# Mutating an antibody Fv against a putative pterin-4-alpha-carbinolamine dehydratase

The target is a putative pterin-4-alpha-carbinolamine dehydratase: MEGALTRRLKVEEAKRMVARIRPWRLAGRYIYRSVKTRDFAEALKLLNRIARVAEEANHHPDVELGYGYLRLRLTTHDAGGLTVRDFSLAERVERVISLWSRGLRGRRRV

The starting Fv, numbered sequentially along each chain: VH: EVKLVESGGGLVKPGGSLKLSCAASGFTYSFQLYSWVRQTADKRLEWVASIIPGVLILYSGSVKGRFTISRDIARNILYLQMSSLRSEDTAMYYCARSNGDNFALAYWGQGTLVTVSA VL: DVVVTQTPLSLPVSLGDQASISCRSSQSLLDSRGEDNLEWYLQKPGQSPKLLIYKGSKRASGVPDRFSGSGSGTDFTLKISRVEAEDLGVYYCFQILHAPFTFGGGTKLEIK

The two are predicted to dock like this:
């Protein structure tokens, strides 16, 4: 059942929306985010912070995790493409990434 | 801290116009739902209009064609332009906003009163 | 339009009692993700409405655990396990699946 607030977005709508969350990129029916980290343990810690936000929203990215990187992609599978939920979660996730990045700089100061 | 403050209410004659404003402060996400909800003297709540900026605008049937919801993103102000006002539009008008992970109206202003009377 | 109907219209209680408020929808509020698009709001005297429950059963931030939402589809219930004085006011259910979005008529929770 398609809700009034959760309809599949048109391509032009998705393009405008991804431009407002710049590090995220649009490709096909997905939006993507890649993050470089120091090592595997740091990528895992960042993912755990992101998971908290995803669980609260009950909306979850596909994740690729490896040594020194974390890659995320979002879509709404039952809509067959992107919905506002994907962009809303991406923006919240981006705040987590930003705070994590700032926390890293604080911990590294000499 | 999110705060919403409505203004622009007042007394107007039938057929008249008013523009309501809702000034928002504090952190906001780009794709939140903003809504106007009104409350009549009998305490019934009625959804009036909603906007997700850049995505969609929805109106209740009772106001469609007469009211226009809009948002100034840079100034973080939500508007409701009301035209062709009727006595049944008399109500306390609330603005409300969702949070970043769902569309439930987590934040509400204190309301602004609109009275439409001859 | 989706109609949501609350019962009772008035609910007199003693402090410490359990309270139960029903909301019934003319159409299912369950979406394709399995989430219920029903919310509960409390309006205390002289105040704006405040979100209590969203998605049928999830408590909003800062809402005490004595508030619980249950039900799915067309039948929903808000329960307060032990009513406190600060819980008095009017409770509204609200469906957000199909425009126009619609409130229930309200249930006034008041002291006997």
């Amino acid at each position: 059942m398609e809700g009034a607030l959760t309809r599949r977005l048109k391509v032009e709508e998705a393009k405008r929306m991804v431009a407002r969350i710049r590090p995220w990129r649009l490709a096909g029916r997905y939006i993507y985010r890649s993050v470089k980290t120091r090592d595997f343990a740091e990528a895992l810690k960042l993912l755990n912070r992101i998971a908290r936000v995803a669980e609260e929203a009950n909306h979850h990215p596909d994740v690729e995790l490896g040594y020194g990187y974390l890659r995320l992609r979002l879509t709404t599978h039952d809509a067959g493409g992107l919905t506002v939920r994907d962009f809303s979660l991406a923006e919240r996730v981006e705040r987590v990434i930003s705070l994590w990045s700032r926390g890293l700089r604080g911990r590294r100061r000499v | 801290e999110v705060k919403l403050v409505e203004s622009g209410g007042g007394l107007v004659k039938p057929g008249g116009s008013l523009k309501l404003s809702c000034a928002a402060s504090g952190f906001t996400y780009s794709f939140q739902l903003y809504s106007w909800v009104r409350q009549t003297a009998d305490k019934r709540l009625e959804w009036v209009a909603s906007i997700i900026p850049g995505v969609l605008i929805l109106y209740s049937g009772s106001v469609k064609g007469r009211f226009t919801i809009s948002r100034d993103i840079a100034r973080n102000i939500l508007y409701l332009q009301m035209s062709s006002l009727r006595s049944e539009d008399t109500a306390m008008y609330y603005c409300a906003r969702s949070n970043g992970d769902n569309f439930a109206l987590a934040y509400w202003g204190q309301g602004t009163l609109v009275t439409v009377s001859a | 339009d989706v109609v949501v109907t609350q019962t009772p219209l008035s609910l007199p209680v003693s402090l410490g009692d359990q309270a139960s408020i029903s909301c019934r929808s003319s159409q299912s509020l369950l979406d394709s993700r399995g989430e219920d698009n029903l919310e509960w709001y409390l309006q205390k005297p002289g105040q704006s409405p405040k979100l209590l429950i969203y998605k049928g059963s999830k408590r909003a931030s800062g809402v005490p655990d004595r508030f619980s939402g249950s039900g799915s589809g067309t039948d929903f219930t808000l329960k307060i396990s032990r009513v406190e004085a600060e819980d008095l006011g009017v409770y509204y259910c609200f469906q957000i699946l199909h425009a126009p979005f619609t409130f229930g008529g309200g249930t006034k929770l008041e002291i006997k």

All structures and mutation effects here come from computation, not from experiment.

## Trial 1: heavy Q32→D, heavy N99→D, light E35→Q

Heavy Q32 and N99 make no stable contact, while light E35 hydrogen-bonds to target N58 and forms a salt bridge with R85. Computed against the starting design, these mutations are flat for binding. Both new aspartates pair with target R92, but heavy D101 and light position 35 lose their salt bridges, so gains and losses may cancel.

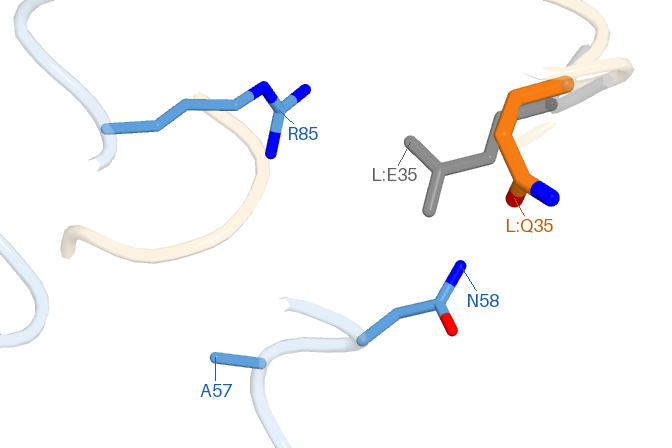
Light E35→Q near target N58 and R85, with the old side chain gray, the new one orange and target residues blue. The close-ups each come from a single predicted structure, whose polar contacts are dashed; a bond that most other predictions lack is treated as absent in the text.

## Trial 2: heavy F31→M, light Y54→R, light L97→F

Heavy F31 rests against target M17, R20, I21 and F87, light Y54 grazes target E56, and light L97 shares a backbone hydrogen bond with target A4. The predicted outcome is no real change in binding. The methionine contacts target M17, V84, F87 and S88, the arginine finds no steady partner, and the new phenylalanine adds packing against target M1 through G3. Exchanging one hydrophobic residue for another appears tolerated.

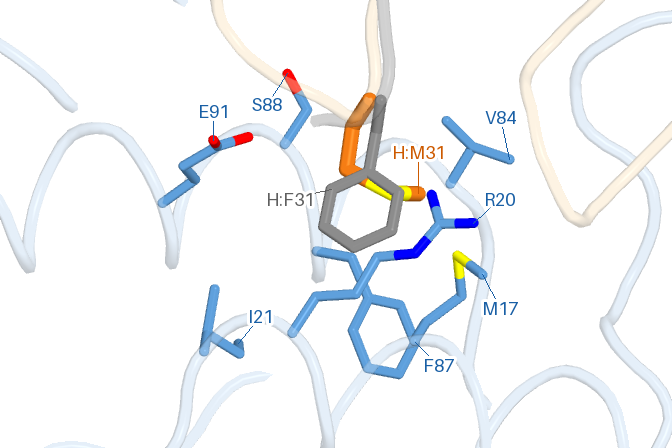
Heavy F31→M near target M17, R20 and F87.

## Trial 3: light A99→L

Light A99 only brushes target A4. By the model's reckoning, the leucine variant binds about as well as the running best. Leucine packs against target A4, but light L97 loses its backbone bond there, perhaps offsetting the added contact.

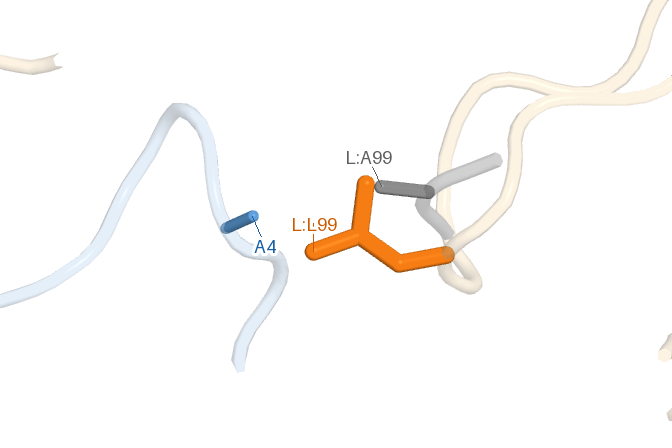
Light A99→L beside target A4.

## Trial 4: heavy F31→E, heavy F103→A, light D31→N

Heavy F31 covers the patch around target M17, heavy F103 contacts target L5, T6 and V84, and light D31 grazes target M1. The computed effect is strongly negative for binding. The variant cannot be placed reliably, so its contacts are unknown. Removing two aromatic rings probably costs hydrophobic burial, although no mutation can be singled out.

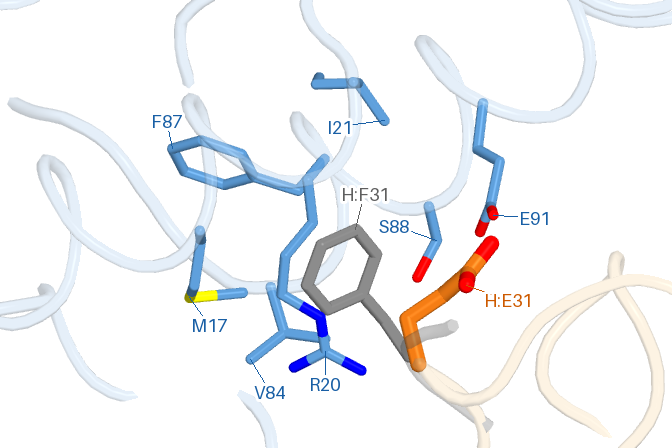
Heavy F31→E near target M17, I21 and F87, with the variant overlaid on the earlier design's pose.

## Trial 5: heavy F103→H

Heavy F103, lying against target L5, T6 and V84, now changes alone. The outcome is no real change in predicted binding. Histidine keeps only the L5 contact, suggesting that a smaller, more polar ring suffices.

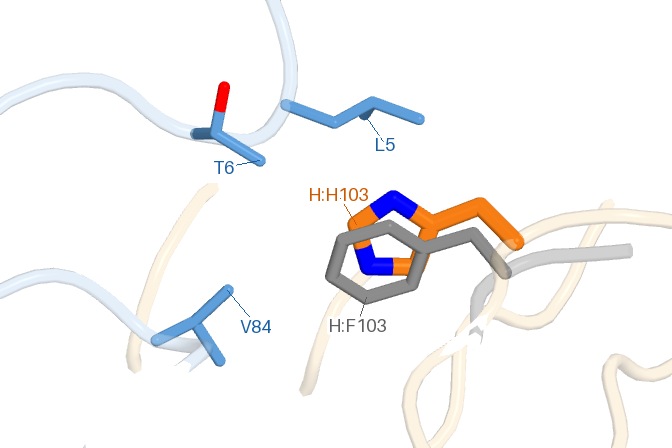
Heavy F103→H near target L5, T6 and V84.

## Trial 6: heavy Y29→F, light S32→H, light L97→S

Heavy Y29 lies along target E91 and R92, light S32 touches target M1 and hydrogen-bonds to D78, and light L97 bonds to the target A4 backbone. The variant is modelled as a weaker binder than the running best. Phenylalanine preserves the packing, and histidine bonds to target E2 and D78. Light S97 loses the backbone bond and merely grazes target G3, which may loosen the hold on the target's N-terminus.

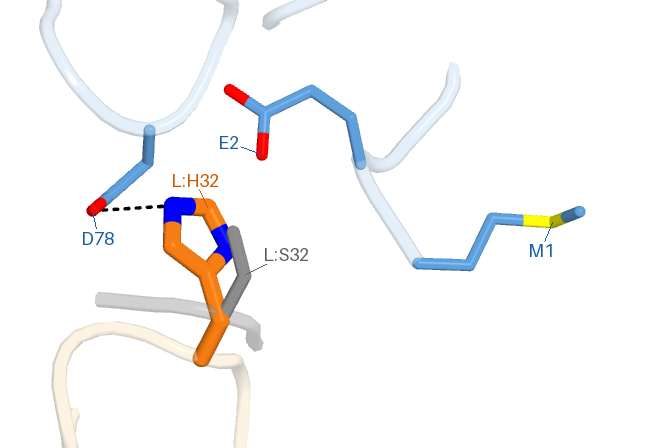
Light S32→H near target M1, E2 and D78.

## Trial 7: heavy Y29→L, heavy G100→K, light I96→A

Heavy Y29 contacts target E91 and R92, heavy G100 skims target S88 and R92, and light I96 packs against target L5. Computed against the running best, the set is strongly negative for binding. Leucine retains the packing and adds target R95, while alanine trades target L5 for a backbone bond to E2. Lysine sits beside target R92, which loses its salt bridge to heavy D101. Charge repulsion and lost hydrophobic contact are plausible causes.

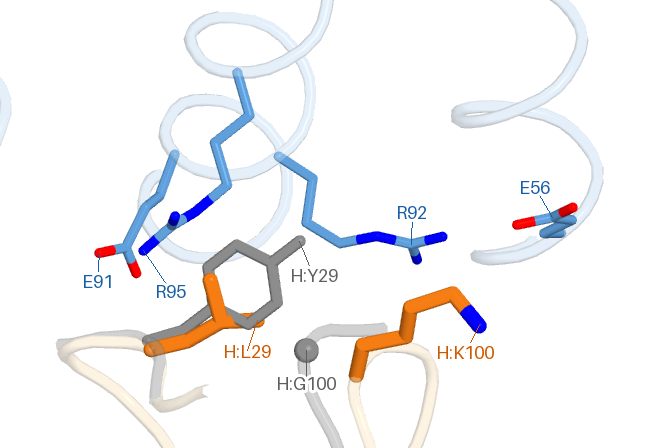
Heavy Y29→L and G100→K near target E91, R92 and R95.

## Trial 8: light S32→N

Light S32 contacts target M1 and D78. The expected outcome is essentially unchanged binding. Asparagine replaces the D78 hydrogen bond with a backbone bond to M1, apparently an even exchange, although light I96 also leaves target L5.

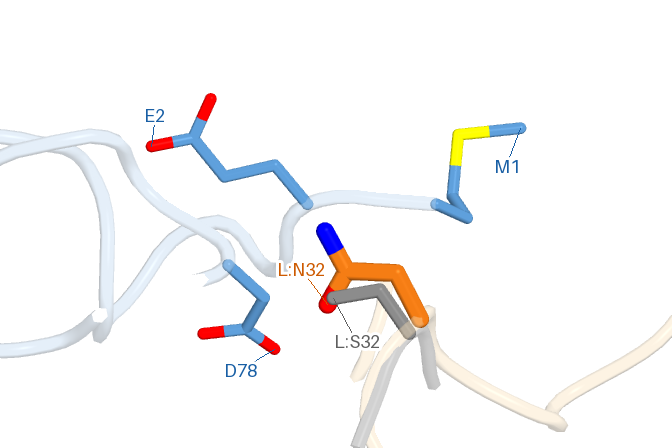
Light S32→N near target M1 and D78.

## Trial 9: light E35→D

Light E35 bonds to target N58 and pairs with R85. The aspartate variant is predicted to bind about as well as the running best. The shorter acid scarcely reaches R85, so this salt bridge seems dispensable, consistent with trial 1.

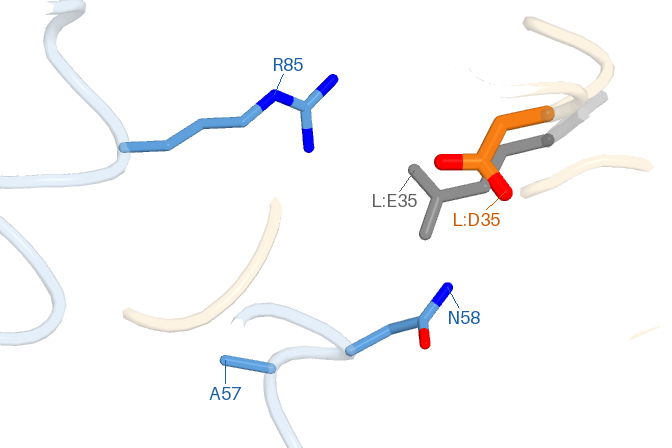
Light E35→D near target N58 and R85.

## Trial 10: heavy D101→N

Heavy D101 touches target A57 and forms a salt bridge with R92, close to acidic E56. The computed effect is positive for binding, and the variant replaces the starting design as the running best. Asparagine hydrogen-bonds to target R92. Being similar in size but neutral, it probably relieves repulsion from target E56 that outweighs the salt bridge.

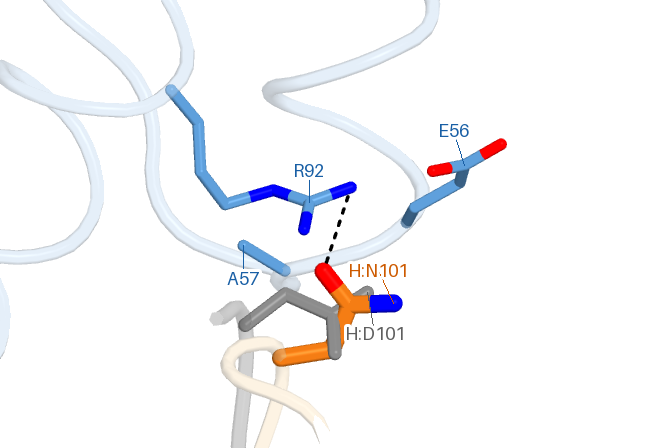
Heavy D101→N near target E56, A57 and R92.

## Trial 11: light R33→Q

Light R33 lies against target R85, another positive residue. The outcome is no real change in modelled binding, so arginine stays. Glutamine hydrogen-bonds to target R85 and the T6 backbone, while light S32 loses its bond to target D78. That loss may offset the relief from repulsion.

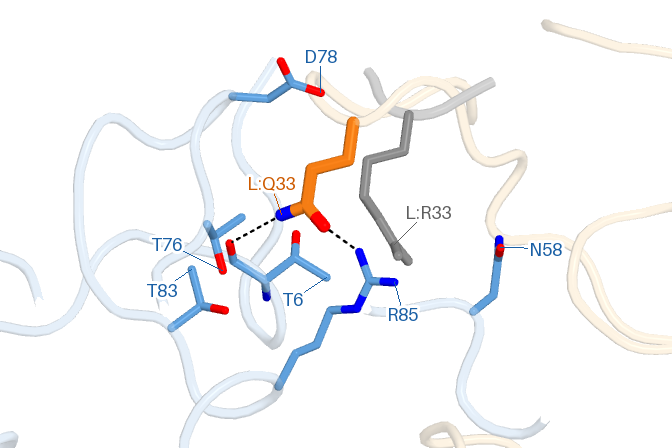
Light R33→Q near target T6, D78 and R85.

## Trial 12: heavy L58→W, heavy G100→P, light H98→Y

Heavy L58 just reaches target A4 and L5, heavy G100 skims target S88 and R92, and light H98 contacts target M1. By the model's reckoning, this variant is a stronger binder, and it becomes the running best. Tryptophan packs against target A4 and L5, proline against R92, and tyrosine across M1, E2 and G3. Broader packing and perhaps a stiffer loop may explain the gain, but the contributions cannot be separated.

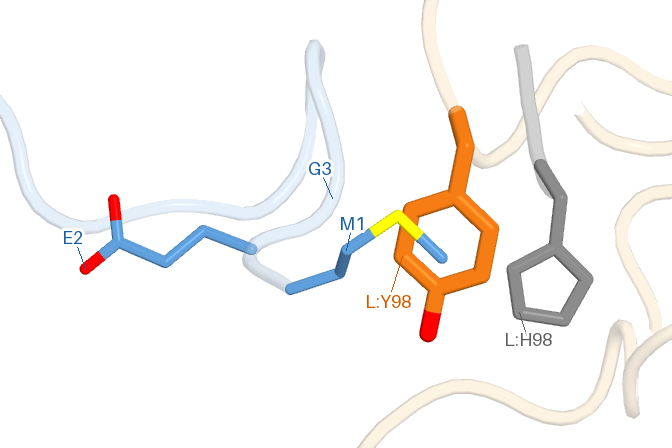
Light H98→Y near target M1, E2 and G3.

## Trial 13: heavy S30→N, heavy G54→N, light N37→H

Heavy S30 hydrogen-bonds to target R20 and E91, heavy G54 grazes target R16, and light N37 has no steady partner. Computed against the running best, the set is positive for binding, and all three mutations carry forward. Heavy N30 both bonds to and packs against target E91, the heavy N54 backbone bonds to target R16, and light H37 brushes target T6. Together they may improve the fit against the target's helices.

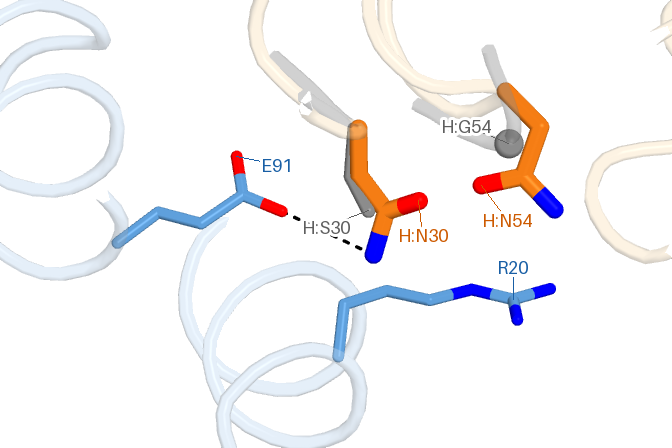
Heavy S30→N and G54→N, shown with target R20 and E91.

## Trial 14: heavy F27→V, heavy P53→R, light A99→T

Heavy F27 contacts target R95, heavy P53 contacts target M17, and light A99 grazes target A4. The predicted outcome is no real change in binding, and the running best stands. Valine largely withdraws from target R95, while threonine remains peripheral. Arginine bonds to the target R20 backbone but brings like charges together, possibly cancelling the benefit.

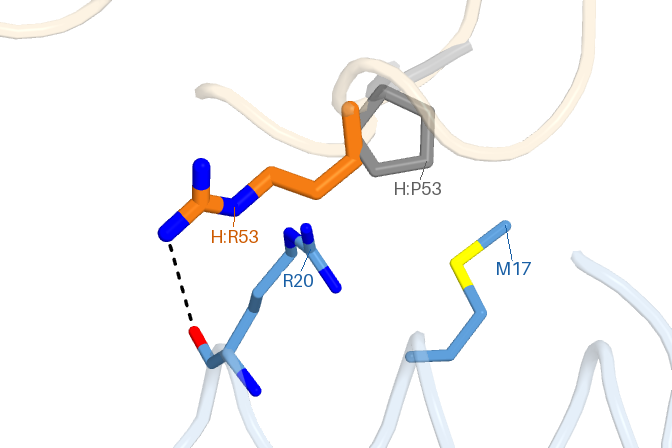
Heavy P53→R near target M17 and R20.

## Trial 15: heavy F31→D, heavy W58→Y, light L97→F

Heavy F31 now covers target M17, R20, F87, S88 and E91. Heavy W58 contacts target A4 and L5, and light L97 contacts target G3 and A4. The variant is modelled as a weaker binder and is set aside. Both new aromatics preserve their contacts, and tyrosine adds hydrogen bonds to target A4 and R7. Aspartate pairs with target R20 but abandons M17 and F87 and sits near acidic E91, the likeliest source of the loss.

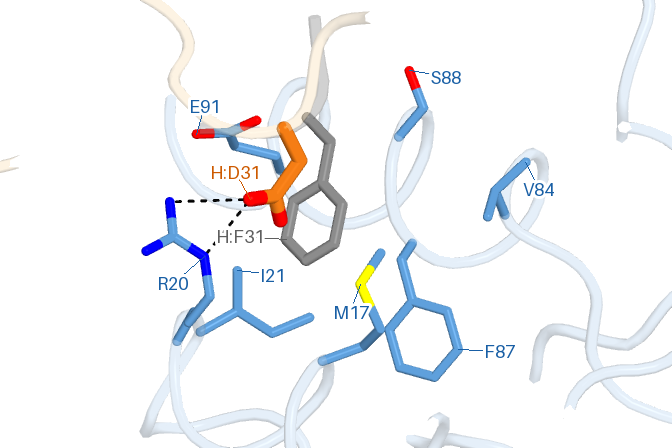
Heavy F31→D near target M17, R20, F87 and E91.

## Trial 16: heavy L56→F, heavy P100→Y, light Y98→F

Heavy L56 contacts target L9, E13 and M17. Heavy P100 touches target R92 and bonds through its backbone to S88, while light Y98 covers target M1 through G3. The computed effect is negative for binding, so the running best stays. All three replacements retain their packing, and heavy F56 adds target V84. However, the S88 bond disappears and heavy P53, V55 and I73 lose contacts, suggesting that the added bulk shifts the fit.

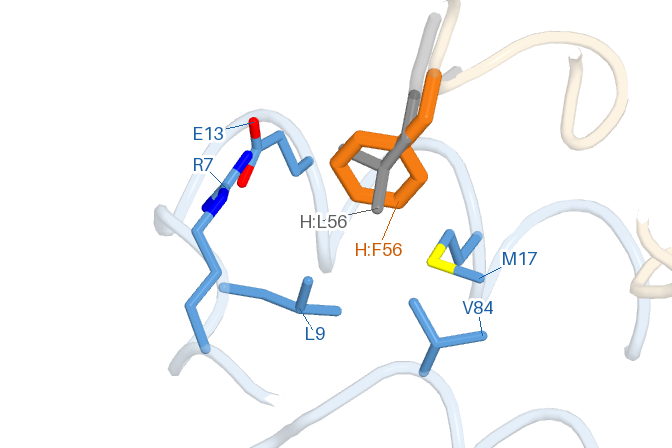
Heavy L56→F near target L9, E13, M17 and V84.

## The resulting design and what the target wants

The overall best design comes from trial 13: VH: EVKLVESGGGLVKPGGSLKLSCAASGFTYNFQLYSWVRQTADKRLEWVASIIPNVLIWYSGSVKGRFTISRDIARNILYLQMSSLRSEDTAMYYCARSNPNNFALAYWGQGTLVTVSA VL: DVVVTQTPLSLPVSLGDQASISCRSSQSLLDSRGEDHLEWYLQKPGQSPKLLIYKGSKRASGVPDRFSGSGSGTDFTLKISRVEAEDLGVYYCFQILYAPFTFGGGTKLEIK

It carries heavy S30→N, G54→N, L58→W, G100→P and D101→N, with light N37→H and H98→Y. Its interface is confidently modelled, and its predicted binding is far better than that of the starting Fv.

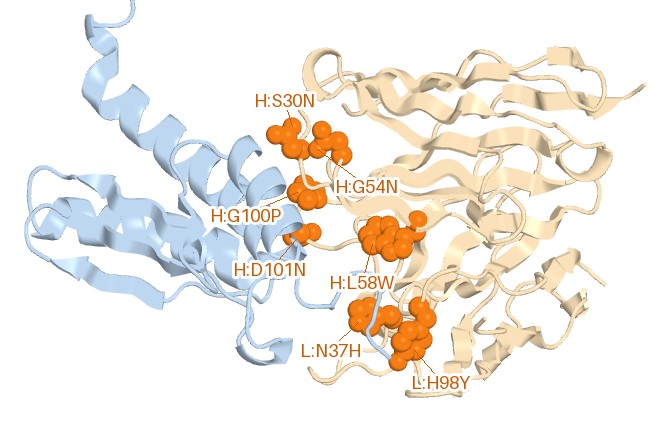
The final complex, with the target pale blue, the binder pale orange and side chains that differ from the start as orange spheres.

The predictions favor a hydrophobic side chain at heavy 31 against target M17 and F87. They also favor broad coverage of the target's N-terminal loop, with aromatics at heavy 58, heavy 103 and light 98, and hydrophobic residues at light 96 and 97. Along the helices, the preferred combination has asparagines at heavy 30 and 54, leucine at heavy 56 and proline at heavy 100. A neutral amide at heavy 101, near target E56 and R92, is the only gain traced to a single mutation.

The changes to avoid, all inferred from combined mutations, are acids at heavy 31, lysine or tyrosine at heavy 100, and very small side chains at heavy 103, light 96 or light 97. Extra salt bridges bring no predicted gain in these trials, so a charged residue should be judged against all its neighbors and the packing it replaces.